Walking Through a Two-Helix Minibinder Against Adenosylcobinamide Kinase

The target is adenosylcobinamide kinase from Actinomycetes, an enzyme of cobalamin (vitamin B12) biosynthesis, and the binder is a 64-residue minibinder. Every structure and every outcome below was computed; nothing here was measured in an assay.

Target sequence: MLGSAQGSPTGRTLILGGARSGKSAQAEGLLATDRPAVYLATGRRDPADADFSARIAAHTARRPPEWRTVELSTGAELPARLRELAASTPATPVLVDDLATWLAGLFDDHDVWADSATVGPSAREQLDLLVSAVAAYGSPLVLVSAEVGLGVIPSTRSGRLFRDELGALNARLAEVCDEVFLVVAGLPLRLR
Starting binder sequence: SQRIFRDFMPAVEELERQHARRVESILANYGGDEAARLDEQARQDLIAKVEEEIEKFHARLAAQ

The binder met the target with two helices. In the starting model, the binder's helix 1 ran from Gln2 to Arg17 along the contact. Its Phe5 sat among the target's Leu16, Asn170, Ala171 and Ala174, its Phe8 against the target's Leu182 and Leu191, and its Glu13 beside the target loop from Glu147 to Gly151. Helix 2 laid the binder's Leu46, Ile47, Val50, Ile54 and Phe57 over target strand residues Val184, Leu187, Leu189 and Leu191. So the site was a greasy strand surface, flanked by a helix with some charge (Asp164, Arg172, Glu175) and a loop carrying an acidic residue, Glu147. In each trial, swaps were made on the best design so far, called the parent.

Trial 1. The swap was F57Y, near the end of the binder's helix 2, where Phe57 rested on the target's Leu191. Binding was evaluated for F57Y, which was predicted to help binding, by a plain margin. Tyr57 made only light contact with Leu191, while the binder's Glu51 now reached the target's Leu189. Tyrosine keeps the aromatic ring and adds a polar hydroxyl, which may suit a spot with so little target around it. F57Y was carried forward.

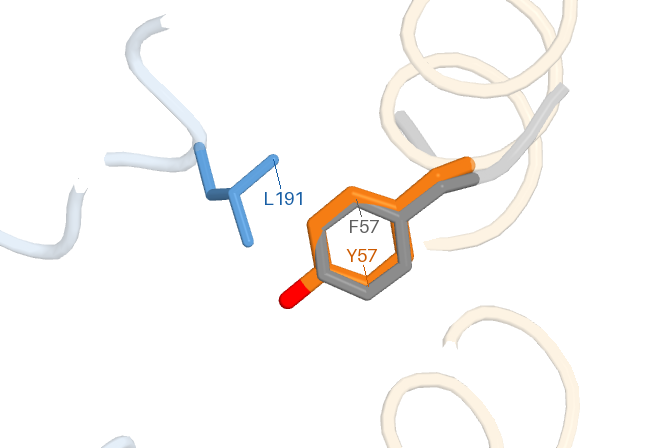
F57Y near the target's Leu191, with the old side chain in gray, the new one in orange and the target residue in blue. The close-ups each come from a single predicted structure, whose polar contacts are dashed; the text follows the consensus of the predictions, so the two can differ.

Trial 2. Two swaps were made together, I54S and Y57F, the second restoring the original phenylalanine. In the parent, the binder's Ile54 lay against the target's Leu189 and Leu191, and Tyr57 lightly touched Leu191. Flagging I54S with Y57F — predicted to be much looser than the parent. The model gave no binding arrangement reliable enough to read contacts from. Serine is smaller and more polar than isoleucine, a likely poor match for two leucines, but the pair does not show how much each swap cost. The parent was kept.

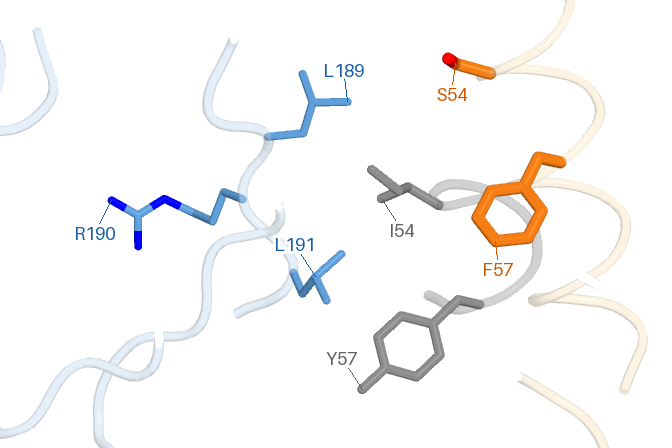
I54S and Y57F laid onto the earlier design's pose, with the target's Leu189, Arg190 and Leu191.

Trial 3. The swap was Y57G, at the same helix 2 position, where the binder's Tyr57 grazed the target's Leu191. Y57G is worth a look, because it was predicted to impair binding to the target severely. Again, no dependable arrangement emerged, so there are no new contacts to describe. Glycine has no side chain to offer Leu191 and tends to loosen a helix, and either could have contributed. The parent stayed in place.

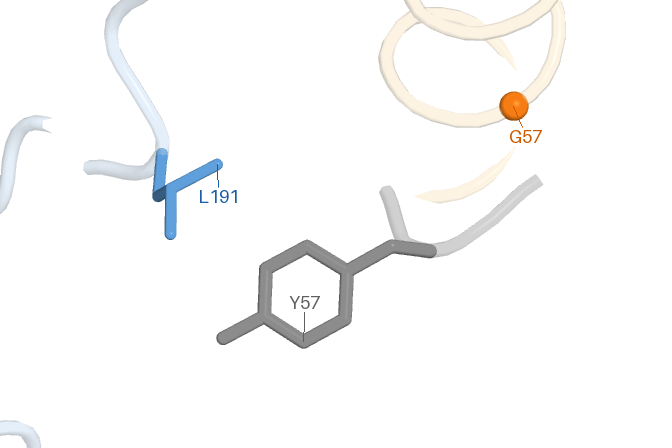
Y57G laid onto the earlier design's pose, with the target's Leu191.

Trial 4. The swap was F8L, in the binder's helix 1, where Phe8 touched both Leu182 and Leu191 of the target. Binding was evaluated for F8L, which was predicted to hurt binding by a large margin. Leu8 kept Leu191 but lost Leu182, and the binder's Ile4 picked up Leu191. Elsewhere, the binder's Gln2 let go of the target's Arg172, and its Arg6 lost a hydrogen bond to the backbone of Asp164 and its contact with Ala168. These changes are modest, and do not by themselves explain so large a drop. The swap was dropped.

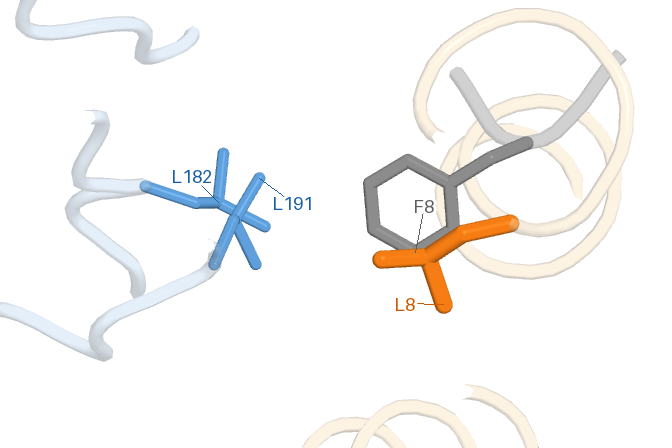
F8L beside the target's Leu182 and Leu191.

Trial 5. The swap was E16Y, in helix 1, where the binder's Glu16 sat near the target's Glu147, two negative charges close together. Flagging E16Y — predicted to be far looser than the parent. Tyr16 settled against the target's Leu150, but two of the binder's hydrogen bonds disappeared: Glu13 to the backbone of Val148, and Arg43 to the backbone of Ala185. The bulky ring may have disturbed its neighbors, at a cost greater than any relief from removing like charges. The parent did not change.

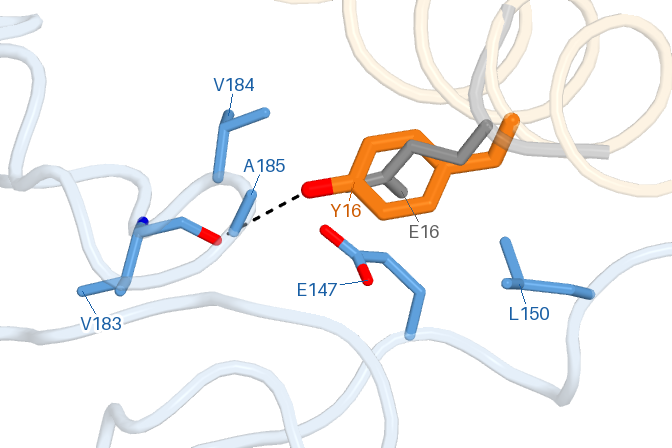
E16Y with the target's Glu147, Leu150, Val183, Val184 and Ala185.

Trial 6. Two helix 1 swaps came together, R6K and E13L. The binder's Arg6 hydrogen-bonded to the backbone of the target's Asp164 and touched Ala168 and Ala171; its Glu13 hydrogen-bonded to the backbone of Val148 and Gly149, though it also sat near the like-charged Glu147. R6K with E13L is worth a look, because the pair was predicted to impair binding to the target heavily. Lys6 kept only Ala171, and Leu13 kept only Glu147. All of those hydrogen bonds were gone, and leucine's side chain cannot form them, which may be part of the reason. The two effects cannot be separated, and neither swap was kept.

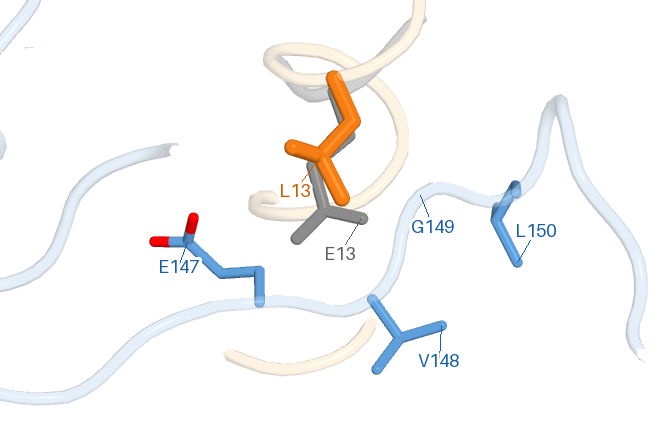
E13L with the target's Glu147, Val148, Gly149 and Leu150.

Trial 7. The swaps were P10A in helix 1 and Y30H in the loop between the helices. The binder's Pro10 rested on the target's Leu150, while Tyr30 had no steady target contact. Binding was evaluated for P10A with Y30H, which together were predicted to help binding, by a plain margin. Yet neither new residue held a steady contact, and the binder's Glu13 and Glu51 lost their packing against the target's Glu147 and Leu189. The contacts therefore do not explain the gain. Alanine does favor a helix more than proline, so a steadier binder is one possibility. Both swaps were carried forward.

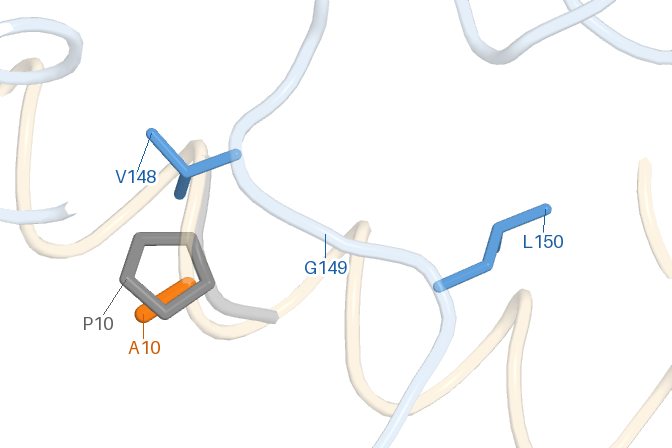
P10A near the target's Val148, Gly149 and Leu150.

Trial 8. The swaps were R17K, at the loop end of the contact, and Y57L in helix 2. The binder's Arg17 lay on the target's Gly151, and Tyr57 brushed Leu191. Flagging R17K with Y57L — predicted to be looser than the parent, plainly though not drastically. Lys17 made only faint contact with Leu150 and Gly151, Leu57 made none that lasted, and the binder's Arg6 lost its hydrogen bond to the backbone of Asp164. Lysine keeps arginine's positive charge, whereas leucine gives up tyrosine's ring and hydroxyl, but the pairing leaves the cause open. The parent was retained.

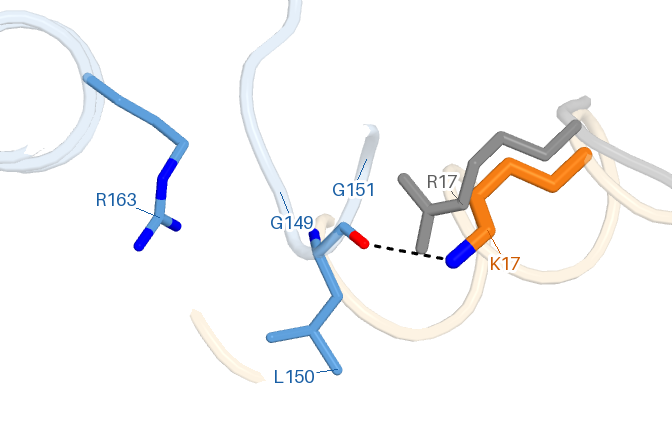
R17K with the target's Gly149, Leu150, Gly151 and Arg163.

Trial 9. The swap was R43Y, at the start of the helix 2 contact, where the binder's Arg43 packed on the target's Ala185 and hydrogen-bonded to its backbone. R43Y is worth a look, because it was predicted to impair binding to the target strongly. Tyr43 still packed on Ala185 but without the hydrogen bond, and on the target's Val184 the binder's Ile47 arrived as Val50 left. Losing that polar anchor is the likeliest reason. The swap was not kept.

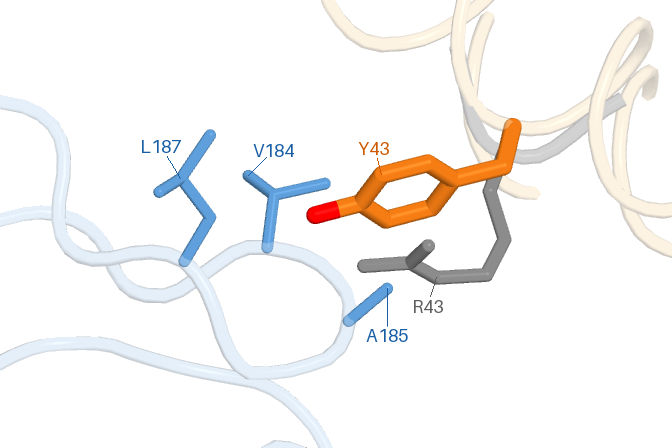
R43Y with the target's Val184, Ala185 and Leu187.

Trial 10. The swaps were Q2R, at the start of helix 1, and E52R in helix 2. The binder's Gln2 touched the target's Ala171, Arg172 and Glu175, with a hydrogen bond to Glu175; Glu52 had no steady contact. Binding was evaluated for Q2R with E52R, which were predicted neither to help nor to hurt binding. Arg2 formed a salt bridge with Glu175 but sat near the like-charged Arg172, and Arg52 still touched nothing steadily. Attraction and repulsion may roughly have cancelled at position 2. The parent stood.

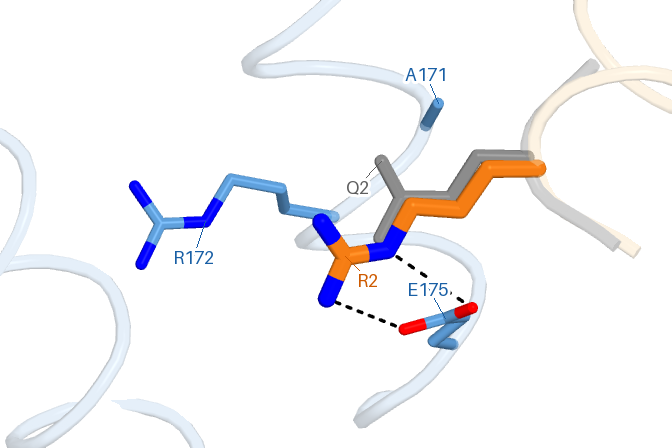
Q2R with E52R also present, showing the target's Ala171, Arg172 and Glu175.

Trial 11. The swap was E16M, returning to the binder's Glu16, which now touched the target's Leu150 as well as lying near Glu147. Flagging E16M — predicted to be indistinguishable from the parent. Met16 had only a faint contact with the target's Val148. Removing the like charge and losing the Leu150 contact may have offset each other. The parent was unchanged.

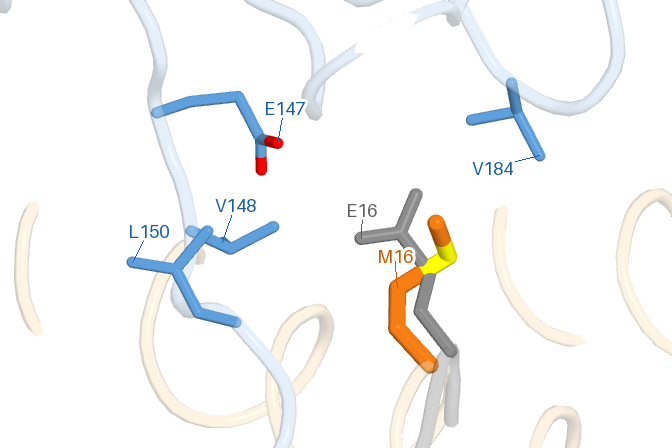
E16M with the target's Glu147, Val148, Leu150 and Val184.

Trial 12. Q2R was combined with F8L. The binder's Gln2 and Phe8 had the parent contacts already described: Ala171, Arg172 and Glu175 for the first, Leu182 and Leu191 for the second. Q2R with F8L is worth a look, because the pair was not predicted to move binding to the target. Arg2 again paired with Glu175 close to Arg172, and Leu8 again kept Leu191 without Leu182. The binder's Glu51 gained Leu189, while its Arg6 lost the Asp164 backbone bond and Met9 lost Glu147. F8L had looked very costly alone on an earlier parent; whether Q2R or the changed parent softened it, the contacts do not say. Neither swap was adopted.

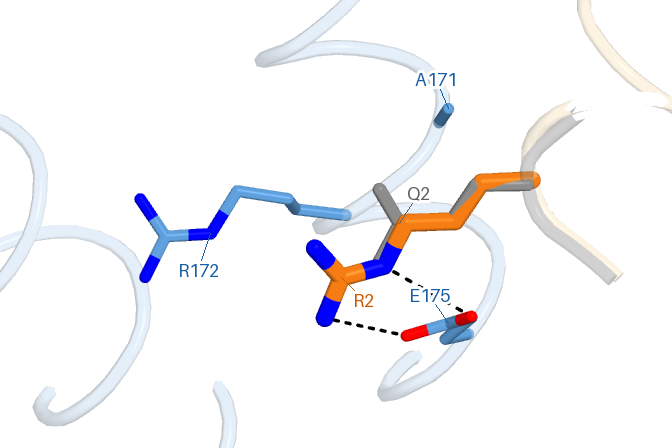
Q2R with F8L also present, showing the target's Ala171, Arg172 and Glu175.

Trial 13. Q2R appeared again, now with L27E, far along helix 1, where the binder's Leu27 had no steady target contact. Gln2 began with its usual three neighbors and its hydrogen bond to Glu175. Binding was evaluated for Q2R with L27E, which were predicted neither to help nor to hurt binding. Arg2 kept all three neighbors and made the Glu175 salt bridge, still near Arg172; Glu27 touched nothing steadily, and Arg6 lost its bond to the Asp164 backbone. The same balance of charges at position 2 is a reasonable reading. The parent remained.

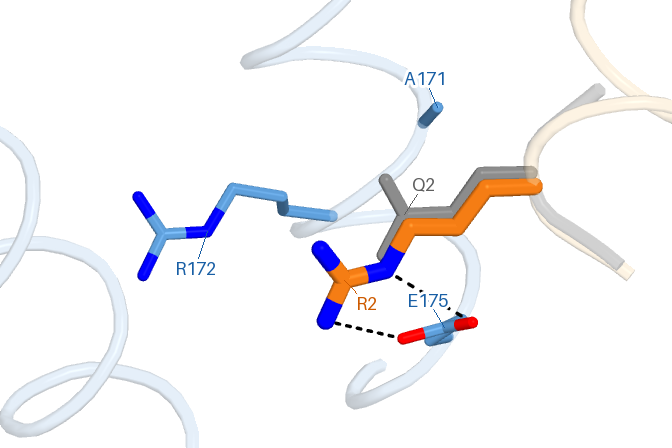
Q2R with L27E also present, showing the target's Ala171, Arg172 and Glu175.

Trial 14. The swap was F5Y, in helix 1, where the binder's Phe5 nestled among the target's Leu16, Asn170, Ala171 and Ala174. Flagging F5Y — predicted to be far looser than the parent. Tyr5 kept the first three but lost Ala174. The binder's Arg6 lost both the Asp164 backbone bond and Ala171, and Met9 lost Leu16, though Glu51 gained Leu189. The added polar hydroxyl probably fits poorly among mostly nonpolar neighbors. The swap was set aside.

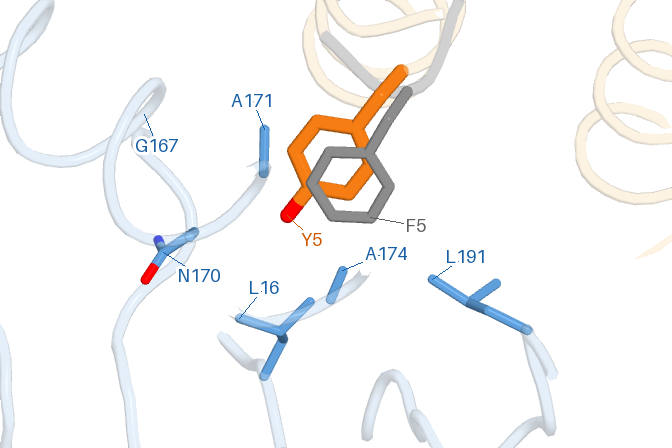
F5Y with the target's Leu16, Gly167, Asn170, Ala171, Ala174 and Leu191.

Trial 15. The swap was I54T, in helix 2, where the binder's Ile54 packed on the target's Leu189 and Leu191. I54T is worth a look, because it was predicted to impair binding to the target greatly. Thr54 only skimmed Leu189, Arg190 and Leu191, although the binder's Tyr57 now sat more firmly on Leu191. Threonine is smaller and more polar than isoleucine, so it probably covers the leucines less well. The parent was kept.

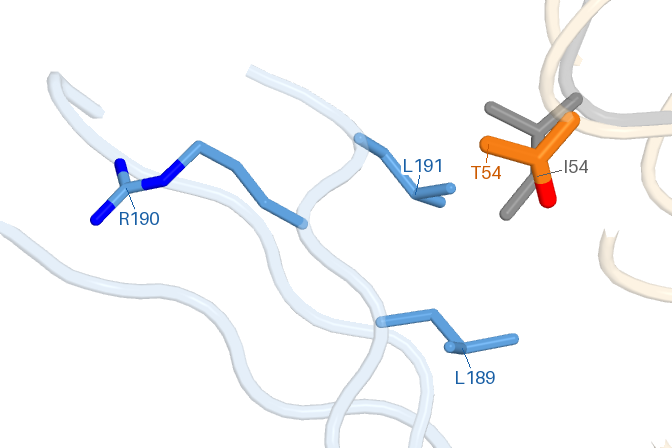
I54T with the target's Leu189, Arg190 and Leu191.

The best design was therefore the parent set in trial 7, carrying F57Y, P10A and Y30H. It was predicted to bind far better than the starting design, with a confidently modelled interface.

Final binder sequence: SQRIFRDFMAAVEELERQHARRVESILANHGGDEAARLDEQARQDLIAKVEEEIEKYHARLAAQ

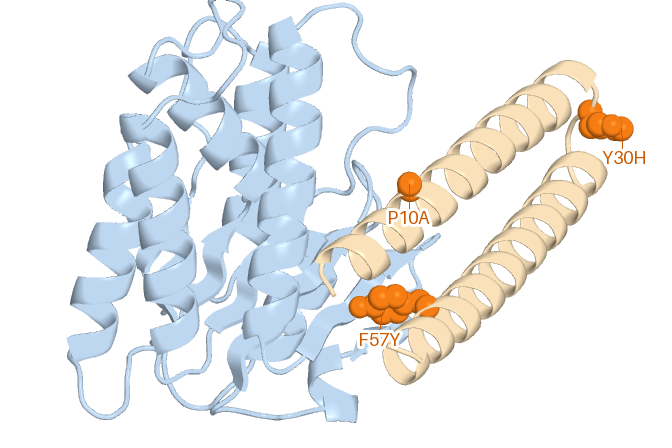
The whole final complex, with the target in pale blue, the binder in pale orange and the side chains that differ from the start as orange spheres.

What does this target want from a binder? The predictions favor a greasy, well-filled contact on its strands, held at the edges by polar side chains. On helix 2, position 54 calls for a bulky nonpolar residue such as isoleucine: threonine alone was predicted to be very costly, and serine also fared badly, though in a pair. Position 57 favors tyrosine over phenylalanine and strongly over glycine; leucine is doubtful, having been tried only alongside R17K. Leu46, Ile47 and Val50 also cover the strands in the model, but were never changed.

On helix 1, position 5 favors phenylalanine, and even one added hydroxyl was predicted to hurt badly. Phenylalanine at position 8 is the cautious choice, since leucine looked poor alone but neutral beside Q2R on a later parent. Position 2 accepts glutamine or arginine about equally, judging from pairs. Position 16 tolerates glutamate or methionine, but not tyrosine.

Arginine at position 43 appears worth keeping for its hydrogen bond to the backbone of Ala185, with tyrosine the only alternative tried. Arg6 and Glu13 may matter for similar reasons, but they were changed only together. Alanine at position 10 came with histidine at 30, so their shared gain cannot be divided. Above all, the predictions advise against putting small or polar side chains over the target's leucines, and against trading a polar anchor for a contact that merely touches.